# Substitutions in a minibinder for a MIP18 family-like domain

The target is a MIP18 family-like domain-containing protein from Pseudomonadota.

Target sequence: MTHAPDQDPVEGTPLIAPSSVDHPLHEQAVEACRSVYDPEIPVNIYDLGLIYTIAITSENDVSVKMSLTAPGCPVAGEMPGWVHEAISGVGGVRNVDVALVWEPPWGMEMMSDEARLELGFM

Starting binder: GIEAEEFMRLLKERDPNIKGYILIERRAEDGTIILELNLFLRRDENGEVSEEYRERVIDRIRREGEEILRELVGEGERVELEYYFEFQ

Backbone model:
Amino acid sequence: MTHAPDQDPVEGTPLIAPSSVDHPLHEQAVEACRSVYDPEIPVNIYDLGLIYTIAITSENDVSVKMSLTAPGCPVAGEMPGWVHEAISGVGGVRNVDVALVWEPPWGMEMMSDEARLELGFM
Amino acid sequence: GIEAEEFMRLLKERDPNIKGYILIERRAEDGTIILELNLFLRRDENGEVSEEYRERVIDRIRREGEEILRELVGEGERVELEYYFEFQ
Repeated sequence: MTHAPDQDPVEGTPLIAPSSVDHPLHEQAVEACRSVYDPEIPVNIYDLGLIYTIAITSENDVSVKMSLTAPGCPVAGEMPGWVHEAISGVGGVRNVDVALVWEPPWGMEMMSDEARLELGFM
Repeated sequence: GIEAEEFMRLLKERDPNIKGYILIERRAEDGTIILELNLFLRRDENGEVSEEYRERVIDRIRREGEEILRELVGEGERVELEYYFEFQ
């Protein structure tokens, strides 16, 4: 099934364009990110809107830009590594890069409706 | 200010031993930008990492990183590199 254009986020997905949404490994990379949880908030980091881009080359190299819910989080050095490990385990993925970025700053508006419901905001 | 992702793009371009990375940008209390570079590196052609091979690869990467910083760092910025190396 075709998805929305690459630069537009799909409803219920917190990605910020541009992302490789049409790449064959895209959904598996997303599910890998969904396996990673924020240690403070009982919601996976993809639904929290912490995954900003997932870029995948024709050689199946994956580059992820992500953020955190707050600057100065004591686990800032660990969560990018959890994402790297999760994506590296996806069959067909070659090399993985993960960058922790601070722009744009994360906000609650980036969460999916499912995350808001789970946290009691709806 | 420094573009941390451009730094990594240039470093990977110059050093094909780098398979992948985790980049964490943070700030020290005095405002220094710290680029934490967790680098995943190729083993030698025999799948091994001798001390001589390790030192050669690491020294080269450190030199290349300093060269790139000199190209990218704007006047008045302080940037430090923190390296962590893992051979795969």

Every structure and binding outcome here is a computed prediction, with no measured affinity behind it.

## 1. I18V and G20P

Binder Ile18 lies in a loop with no lasting target contact, and Gly20, in the first strand, grazes target Val96 and Asp97. With I18V and G20P, the design is a far poorer predicted binder. It cannot be placed reliably on the target. Proline lacks an amide hydrogen and restricts the backbone, so it may distort the strand.

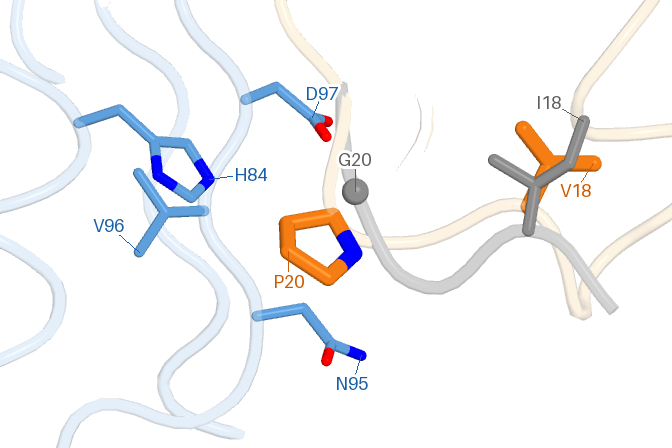
G20P and I18V overlaid on the earlier pose, with old side chains gray, new ones orange, and target His84, Asn95, Val96 and Asp97 blue. Here and below, any dashes link polar atoms that lie close in one sampled model; the discussion ignores those that don't recur across predictions.

## 2. K19H and I22L

The backbone of binder Lys19 hydrogen-bonds to target Asn95, while binder Ile22 rests on Pro80 and His84 of a target helix. Together, K19H and I22L bring a large predicted loss. No dependable binding mode emerges. Leucine keeps the hydrophobicity but gives up the β-branching that suits strands, though either substitution could be responsible.

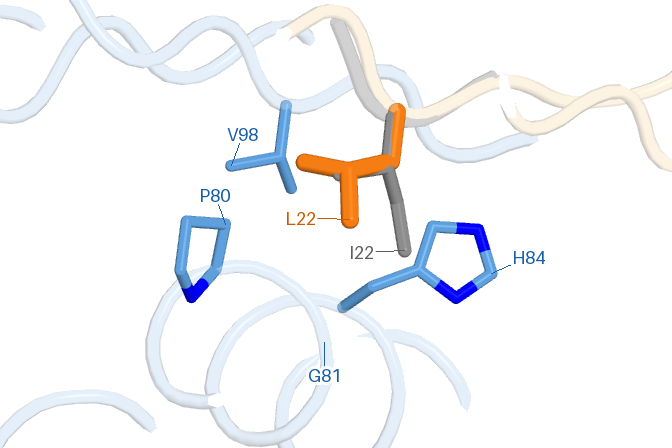
I22L overlaid on the earlier pose, beside target Pro80, Gly81, His84 and Val98.

## 3. G20Y and L23R

G20Y replaces the glycine near target Val96 and Asp97. L23R replaces a leucine that contacts target Ala99 and pairs its backbone with Val98 and Leu100. The combination is predicted to destabilize the complex severely. Its geometry becomes uncertain; a bulky ring and a long charged chain plausibly interfere with close strand pairing.

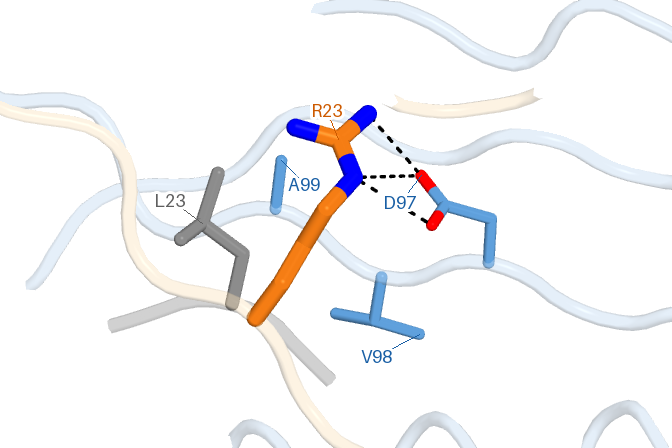
L23R with target Asp97, Val98 and Ala99.

## 4. E3D and E5L

Binder Glu3 is a loop residue without a steady partner, whereas Glu5, in the first helix, lies against target Lys65 and forms a salt bridge. E3D with E5L gives a better predicted binder, and both are carried forward.

Asp3 stays free, Leu5 leans on target Lys65, and binder Lys19 loses its backbone bond to target Asn95. Nonpolar contact with the lysine's methylenes may be worth more than an exposed ion pair, although Leu5 is not tested alone.

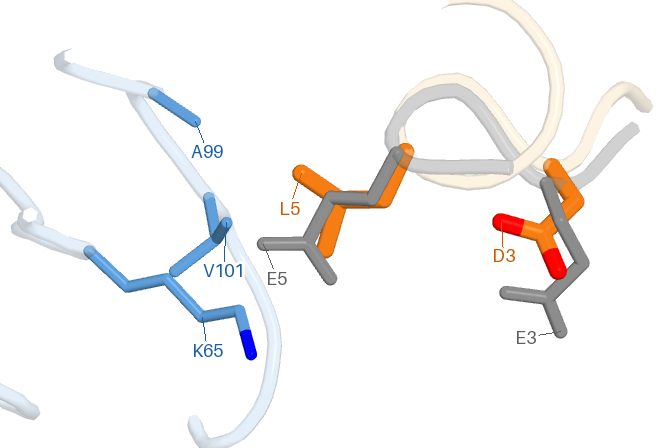
E5L and E3D with target Lys65, Ala99 and Val101.

## 5. G20Y and E55Y

Binder Gly20 skims target Val96 and Asp97, and Glu55, in the binder's second helix, has no persistent target contact. G20Y plus E55Y is expected to hurt badly. The complex is left without a credible arrangement. Tyr20 has now accompanied this result twice, suggesting too little room for its ring.

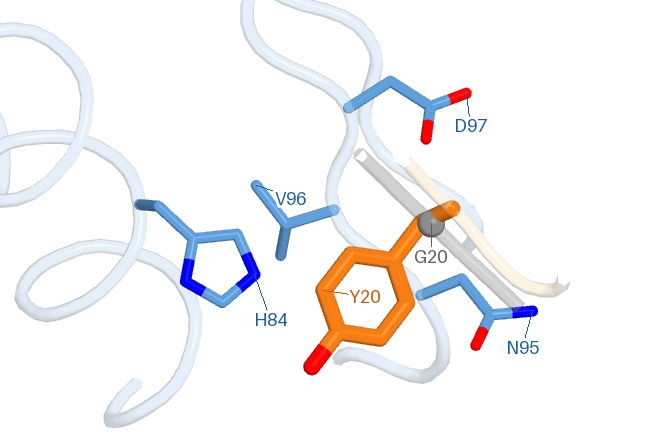
G20Y among target His84, Asn95, Val96 and Asp97.

## 6. K12T and K19S

K12T replaces a helix lysine salt-bridged to target Asp97, and K19S a lysine that now only brushes target Asn95 and Asp97. The predicted loss is large. Ser19 regains the backbone bond to Asn95, but Thr12 holds nothing on the target, so the missing salt bridge is the likelier cause.

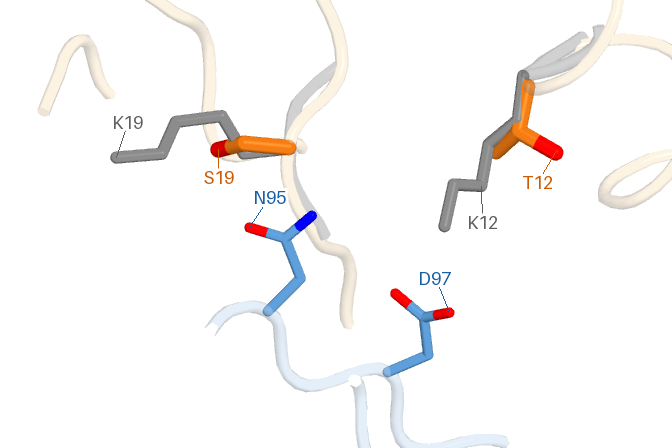
K19S and K12T with target Asn95 and Asp97.

## 7. K19Y and I22M

Binder Lys19 lightly meets target Asn95 and Asp97, and binder Ile22 sits against target Pro80 and His84. The K19Y, I22M variant is a much poorer predicted binder than the best design so far. Its placement is unreliable, leaving no contacts to interpret, but flexible methionine may fit the helix less well than isoleucine.

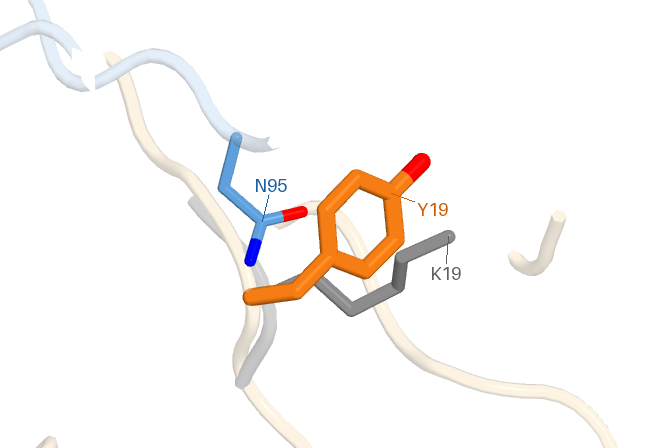
K19Y overlaid on the earlier pose, next to target Asn95.

## 8. Y21N and L23S

Binder Tyr21 lies against target Asp97 and makes backbone hydrogen bonds to Val96, Asp97 and Val98. Binder Leu23 continues the pairing while covering target Ala99. Y21N and L23S are predicted to destabilize the complex greatly. No convincing pose remains, perhaps because small polar side chains neither favor the strand nor shelter its hydrogen bonds.

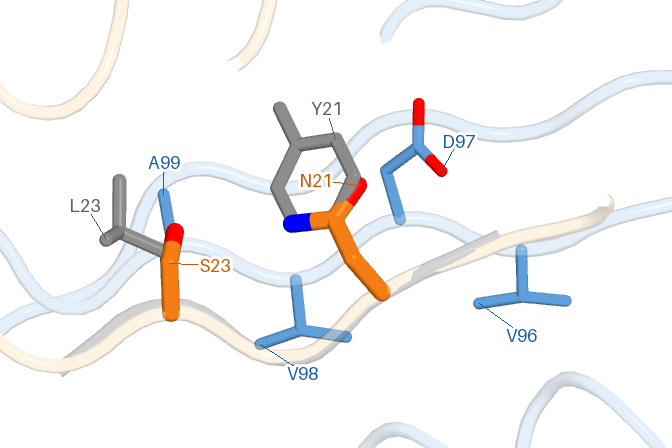
Y21N and L23S overlaid on the earlier pose, along target Val96 to Ala99.

## 9. K12N and L23Y

K12N changes the binder's salt-bridge partner for target Asp97, and L23Y the leucine over target Ala99. A large predicted loss follows. The binder finds no well-defined position, which could reflect the lost charge, an oversized ring at 23, or both.

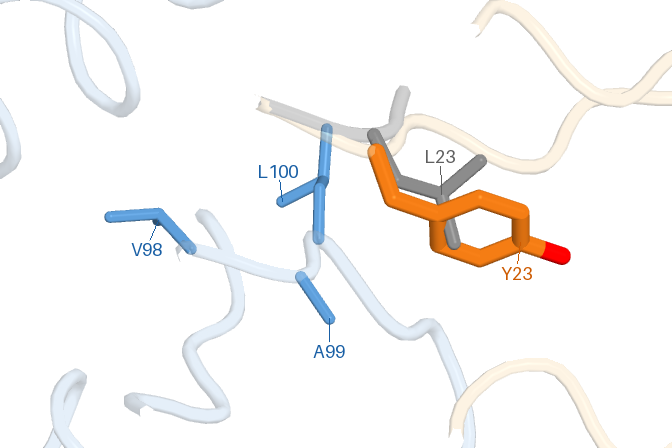
L23Y with target Val98, Ala99 and Leu100.

## 10. I2F and Y21I

Binder Ile2 is in a loop without regular target contact; Tyr21 runs along target Val96 to Val98. I2F with Y21I is expected to hurt considerably.

Phe2 remains unengaged. Ile21 keeps the backbone bonds to target Asp97 and Val98 but loses the Val96 bond and tyrosine's packing, while binder Met8 and Lys12 settle against target Ala99 and Asp97, respectively. These mixed changes do not explain so large a loss.

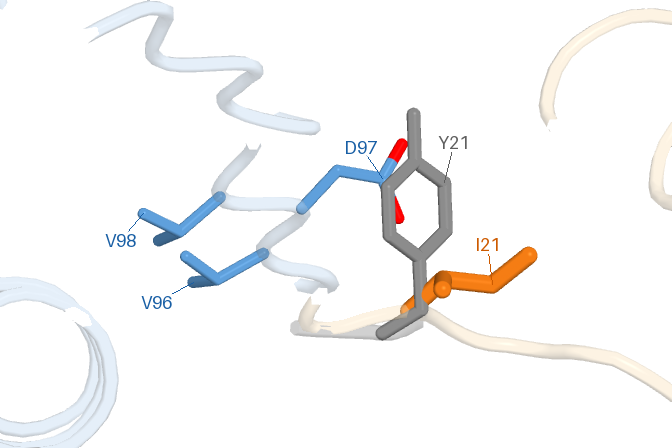
Y21I with target Val96, Asp97 and Val98.

## 11. Y21K and L23K

Y21K and L23K put lysines at the two strand positions touching target Asp97 and Ala99. This makes a far poorer predicted binder. Despite the nearby aspartate, no trustworthy complex forms. Two more charges near binder Lys12 may repel one another while weakening the nonpolar packing.

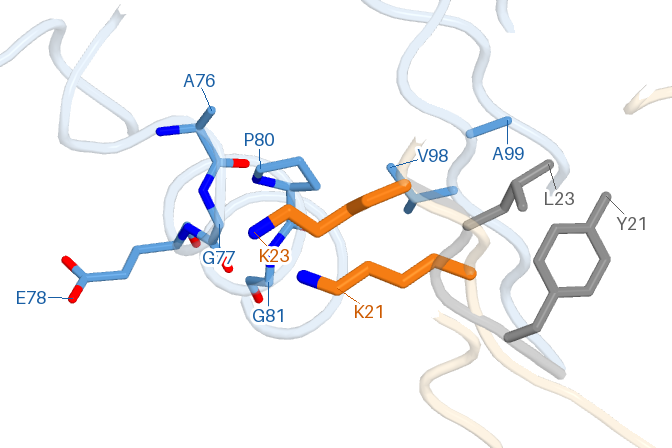
Y21K and L23K overlaid on the earlier pose, with target residues including Gly77, Pro80, Val98 and Ala99.

## 12. K19N and G20N

Binder Lys19 and Gly20 make only glancing contact with target Asn95 to Asp97. Converting both to asparagine, K19N and G20N, is a predicted loss.

Asn19 stays peripheral. Asn20 hydrogen-bonds to target His84 and presses on Val96, while binder Tyr21 loses its pairing with that valine. Asparagine may be somewhat large for this spot, even with a polar partner in reach.

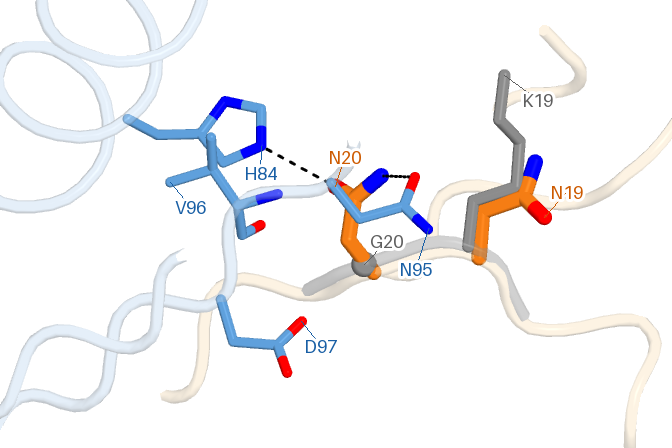
G20N and K19N with target His84, Asn95, Val96 and Asp97.

## 13. I22E and E36Q

Binder Ile22 contacts target Pro80 and His84, while Glu36, in the binder's second strand, has no consistent target partner. I22E and E36Q are predicted to destabilize the complex strongly. The pose is unresolved, probably because burying a carboxylate against a largely nonpolar patch is costly.

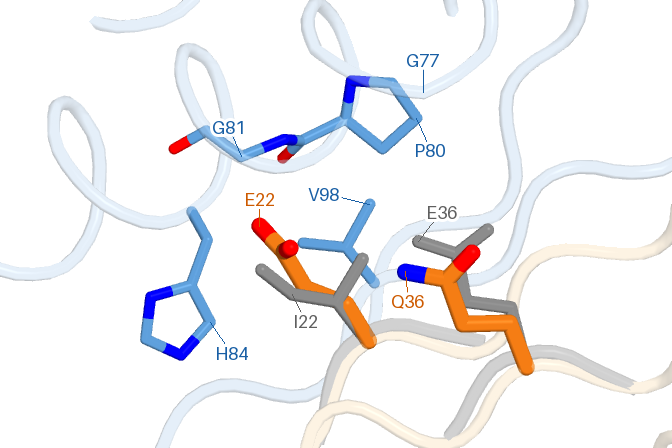
I22E and E36Q overlaid on the earlier pose, with target Gly77, Pro80, Gly81, His84 and Val98.

## 14. I22Y and E36S

I22Y and E36S alter the same isoleucine, on target Pro80 and His84, and the same unengaged glutamate. The variant is a poorer predicted binder.

Tyr22 keeps both contacts and adds target Gly81 and Val98; Ser36 adds none. Binder Lys12 also closes against target Asp97, and binder Lys19 recovers its bond to target Asn95. The contacts leave the loss unexplained: touching more need not mean fitting better.

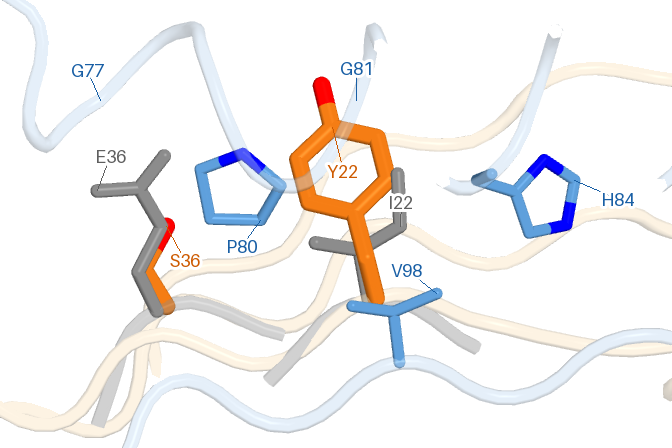
I22Y and E36S with target Gly77, Pro80, Gly81, His84 and Val98.

## 15. G20W and Y21I

G20W replaces the glycine skirting target Val96 and Asp97, and Y21I the tyrosine paired with target Val96 and Val98. The pair is expected to hurt greatly. No reliable pose results, consistent with tryptophan crowding position 20 as tyrosine appears to.

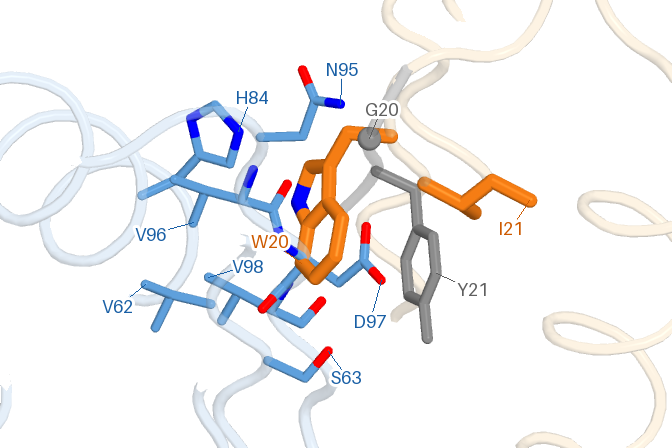
Y21I and G20W overlaid on the earlier pose, with target residues including His84, Val96, Asp97 and Val98.

## 16. G20S and Y21I

G20S and Y21I again replace the glycine beside target Val96 and the tyrosine on target Asp97. The result is a predicted gain, and both join Asp3 and Leu5 in the best design so far.

Ser20 hydrogen-bonds to target His84, which binder Phe40 releases. Ile21 retains backbone bonds to target Asp97 and Val98, though not Val96, and binder Met8 now lies across target Asp97, Val98 and Ala99. Serine seems small enough to fit, and removing the tyrosine ring may admit Met8. Since Y21I also appears in two large losses, its value probably depends on its partner.

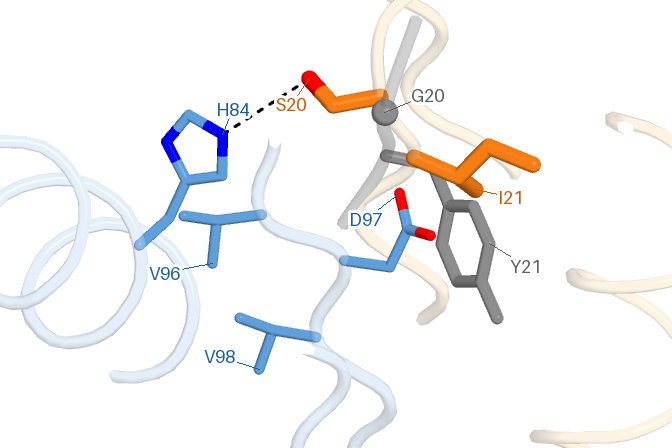
Y21I and G20S with target His84, Val96, Asp97 and Val98.

## 17. M8Y and L23W

Binder Met8 spans target Asp97 to Ala99, and binder Leu23 shares the Ala99 contact. M8Y with L23W yields a much poorer predicted binder.

Tyr8 touches and hydrogen-bonds to target Asp97 but gives up Val98 and Ala99; Trp23 preserves leucine's contacts. Binder Ser20 gains a bond to target Val96 and binder Phe40 returns to target His84, but binder Glu25 loses its bond to the backbone of target Trp102. Two large rings may fit this surface less closely than aliphatic chains.

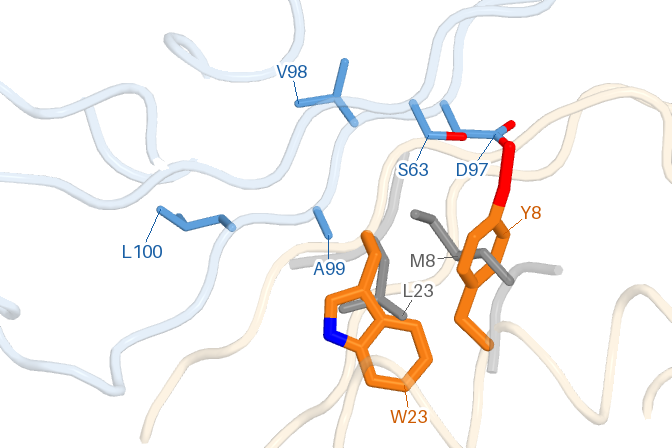
L23W and M8Y with target Ser63 and Asp97 to Leu100.

## 18. K19H and I21H

Binder Lys19 grazes target Asn95 and Asp97, and the backbone of binder Ile21 bonds to target Asp97 and Val98. K19H and I21H are predicted to destabilize the complex.

His19 hydrogen-bonds to Asn95, His21 adds packing and a hydrogen bond on Asp97, and binder Phe40 meets target His84 again. Binder Met8, however, loses its packing across Asp97 to Ala99, which the new polar bonds apparently do not repay.

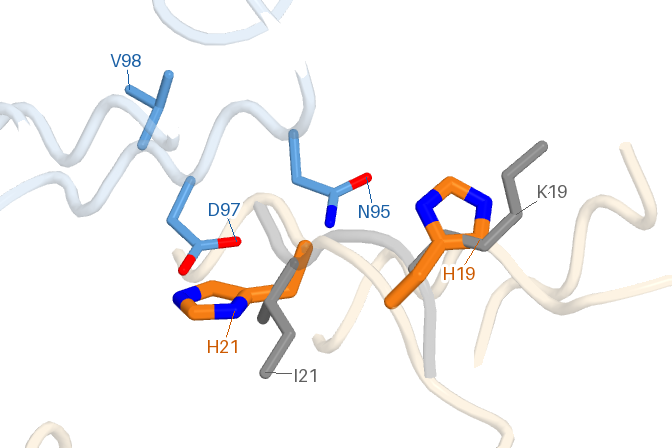
I21H and K19H with target Asn95, Asp97 and Val98.

## The final design and what the target wants

The best design overall is variant 16, a far better predicted binder than the start, with a confidently modelled interface. It carries E3D, E5L, G20S and Y21I.

Final binder: GIDALEFMRLLKERDPNIKSIILIERRAEDGTIILELNLFLRRDENGEVSEEYRERVIDRIRREGEEILRELVGEGERVELEYYFEFQ

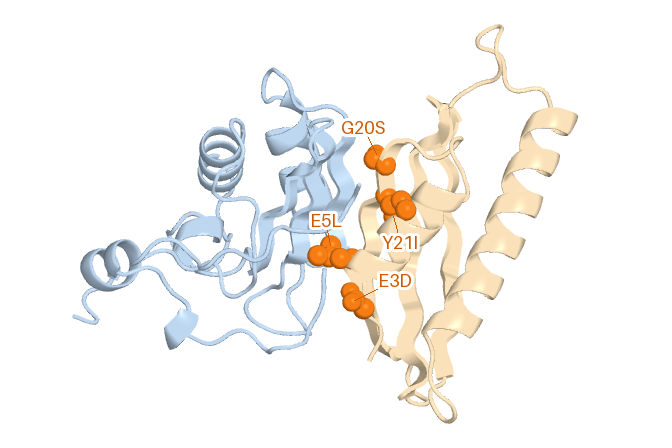
The final complex, with the target pale blue, the binder pale orange and side chains that differ from the start as orange spheres.

The predictions favor a binder strand whose backbone pairs with target Val98 and Leu100 through positions 21, 23 and 25, with Glu25 also engaging target Val101 and Trp102. On one face, they favor a small polar Ser20 and an aliphatic Ile22 at target His84, with the unvaried Ile24 against target Gly77, Pro80 and Leu100. On the other, they favor aliphatic Ile21 and Leu23, backed by the binder's helix: Leu5 on target Lys65, Met8 across target Asp97 to Ala99, and a positive Lys12 opposite target Asp97.

Because substitutions come in pairs, each preference is an inference. The predictions argue against proline or aromatics at binder position 20, against charged, small polar or aromatic residues at 23, and against replacing Ile22 or Lys12. They also disfavor trading Met8's packing for extra hydrogen bonds.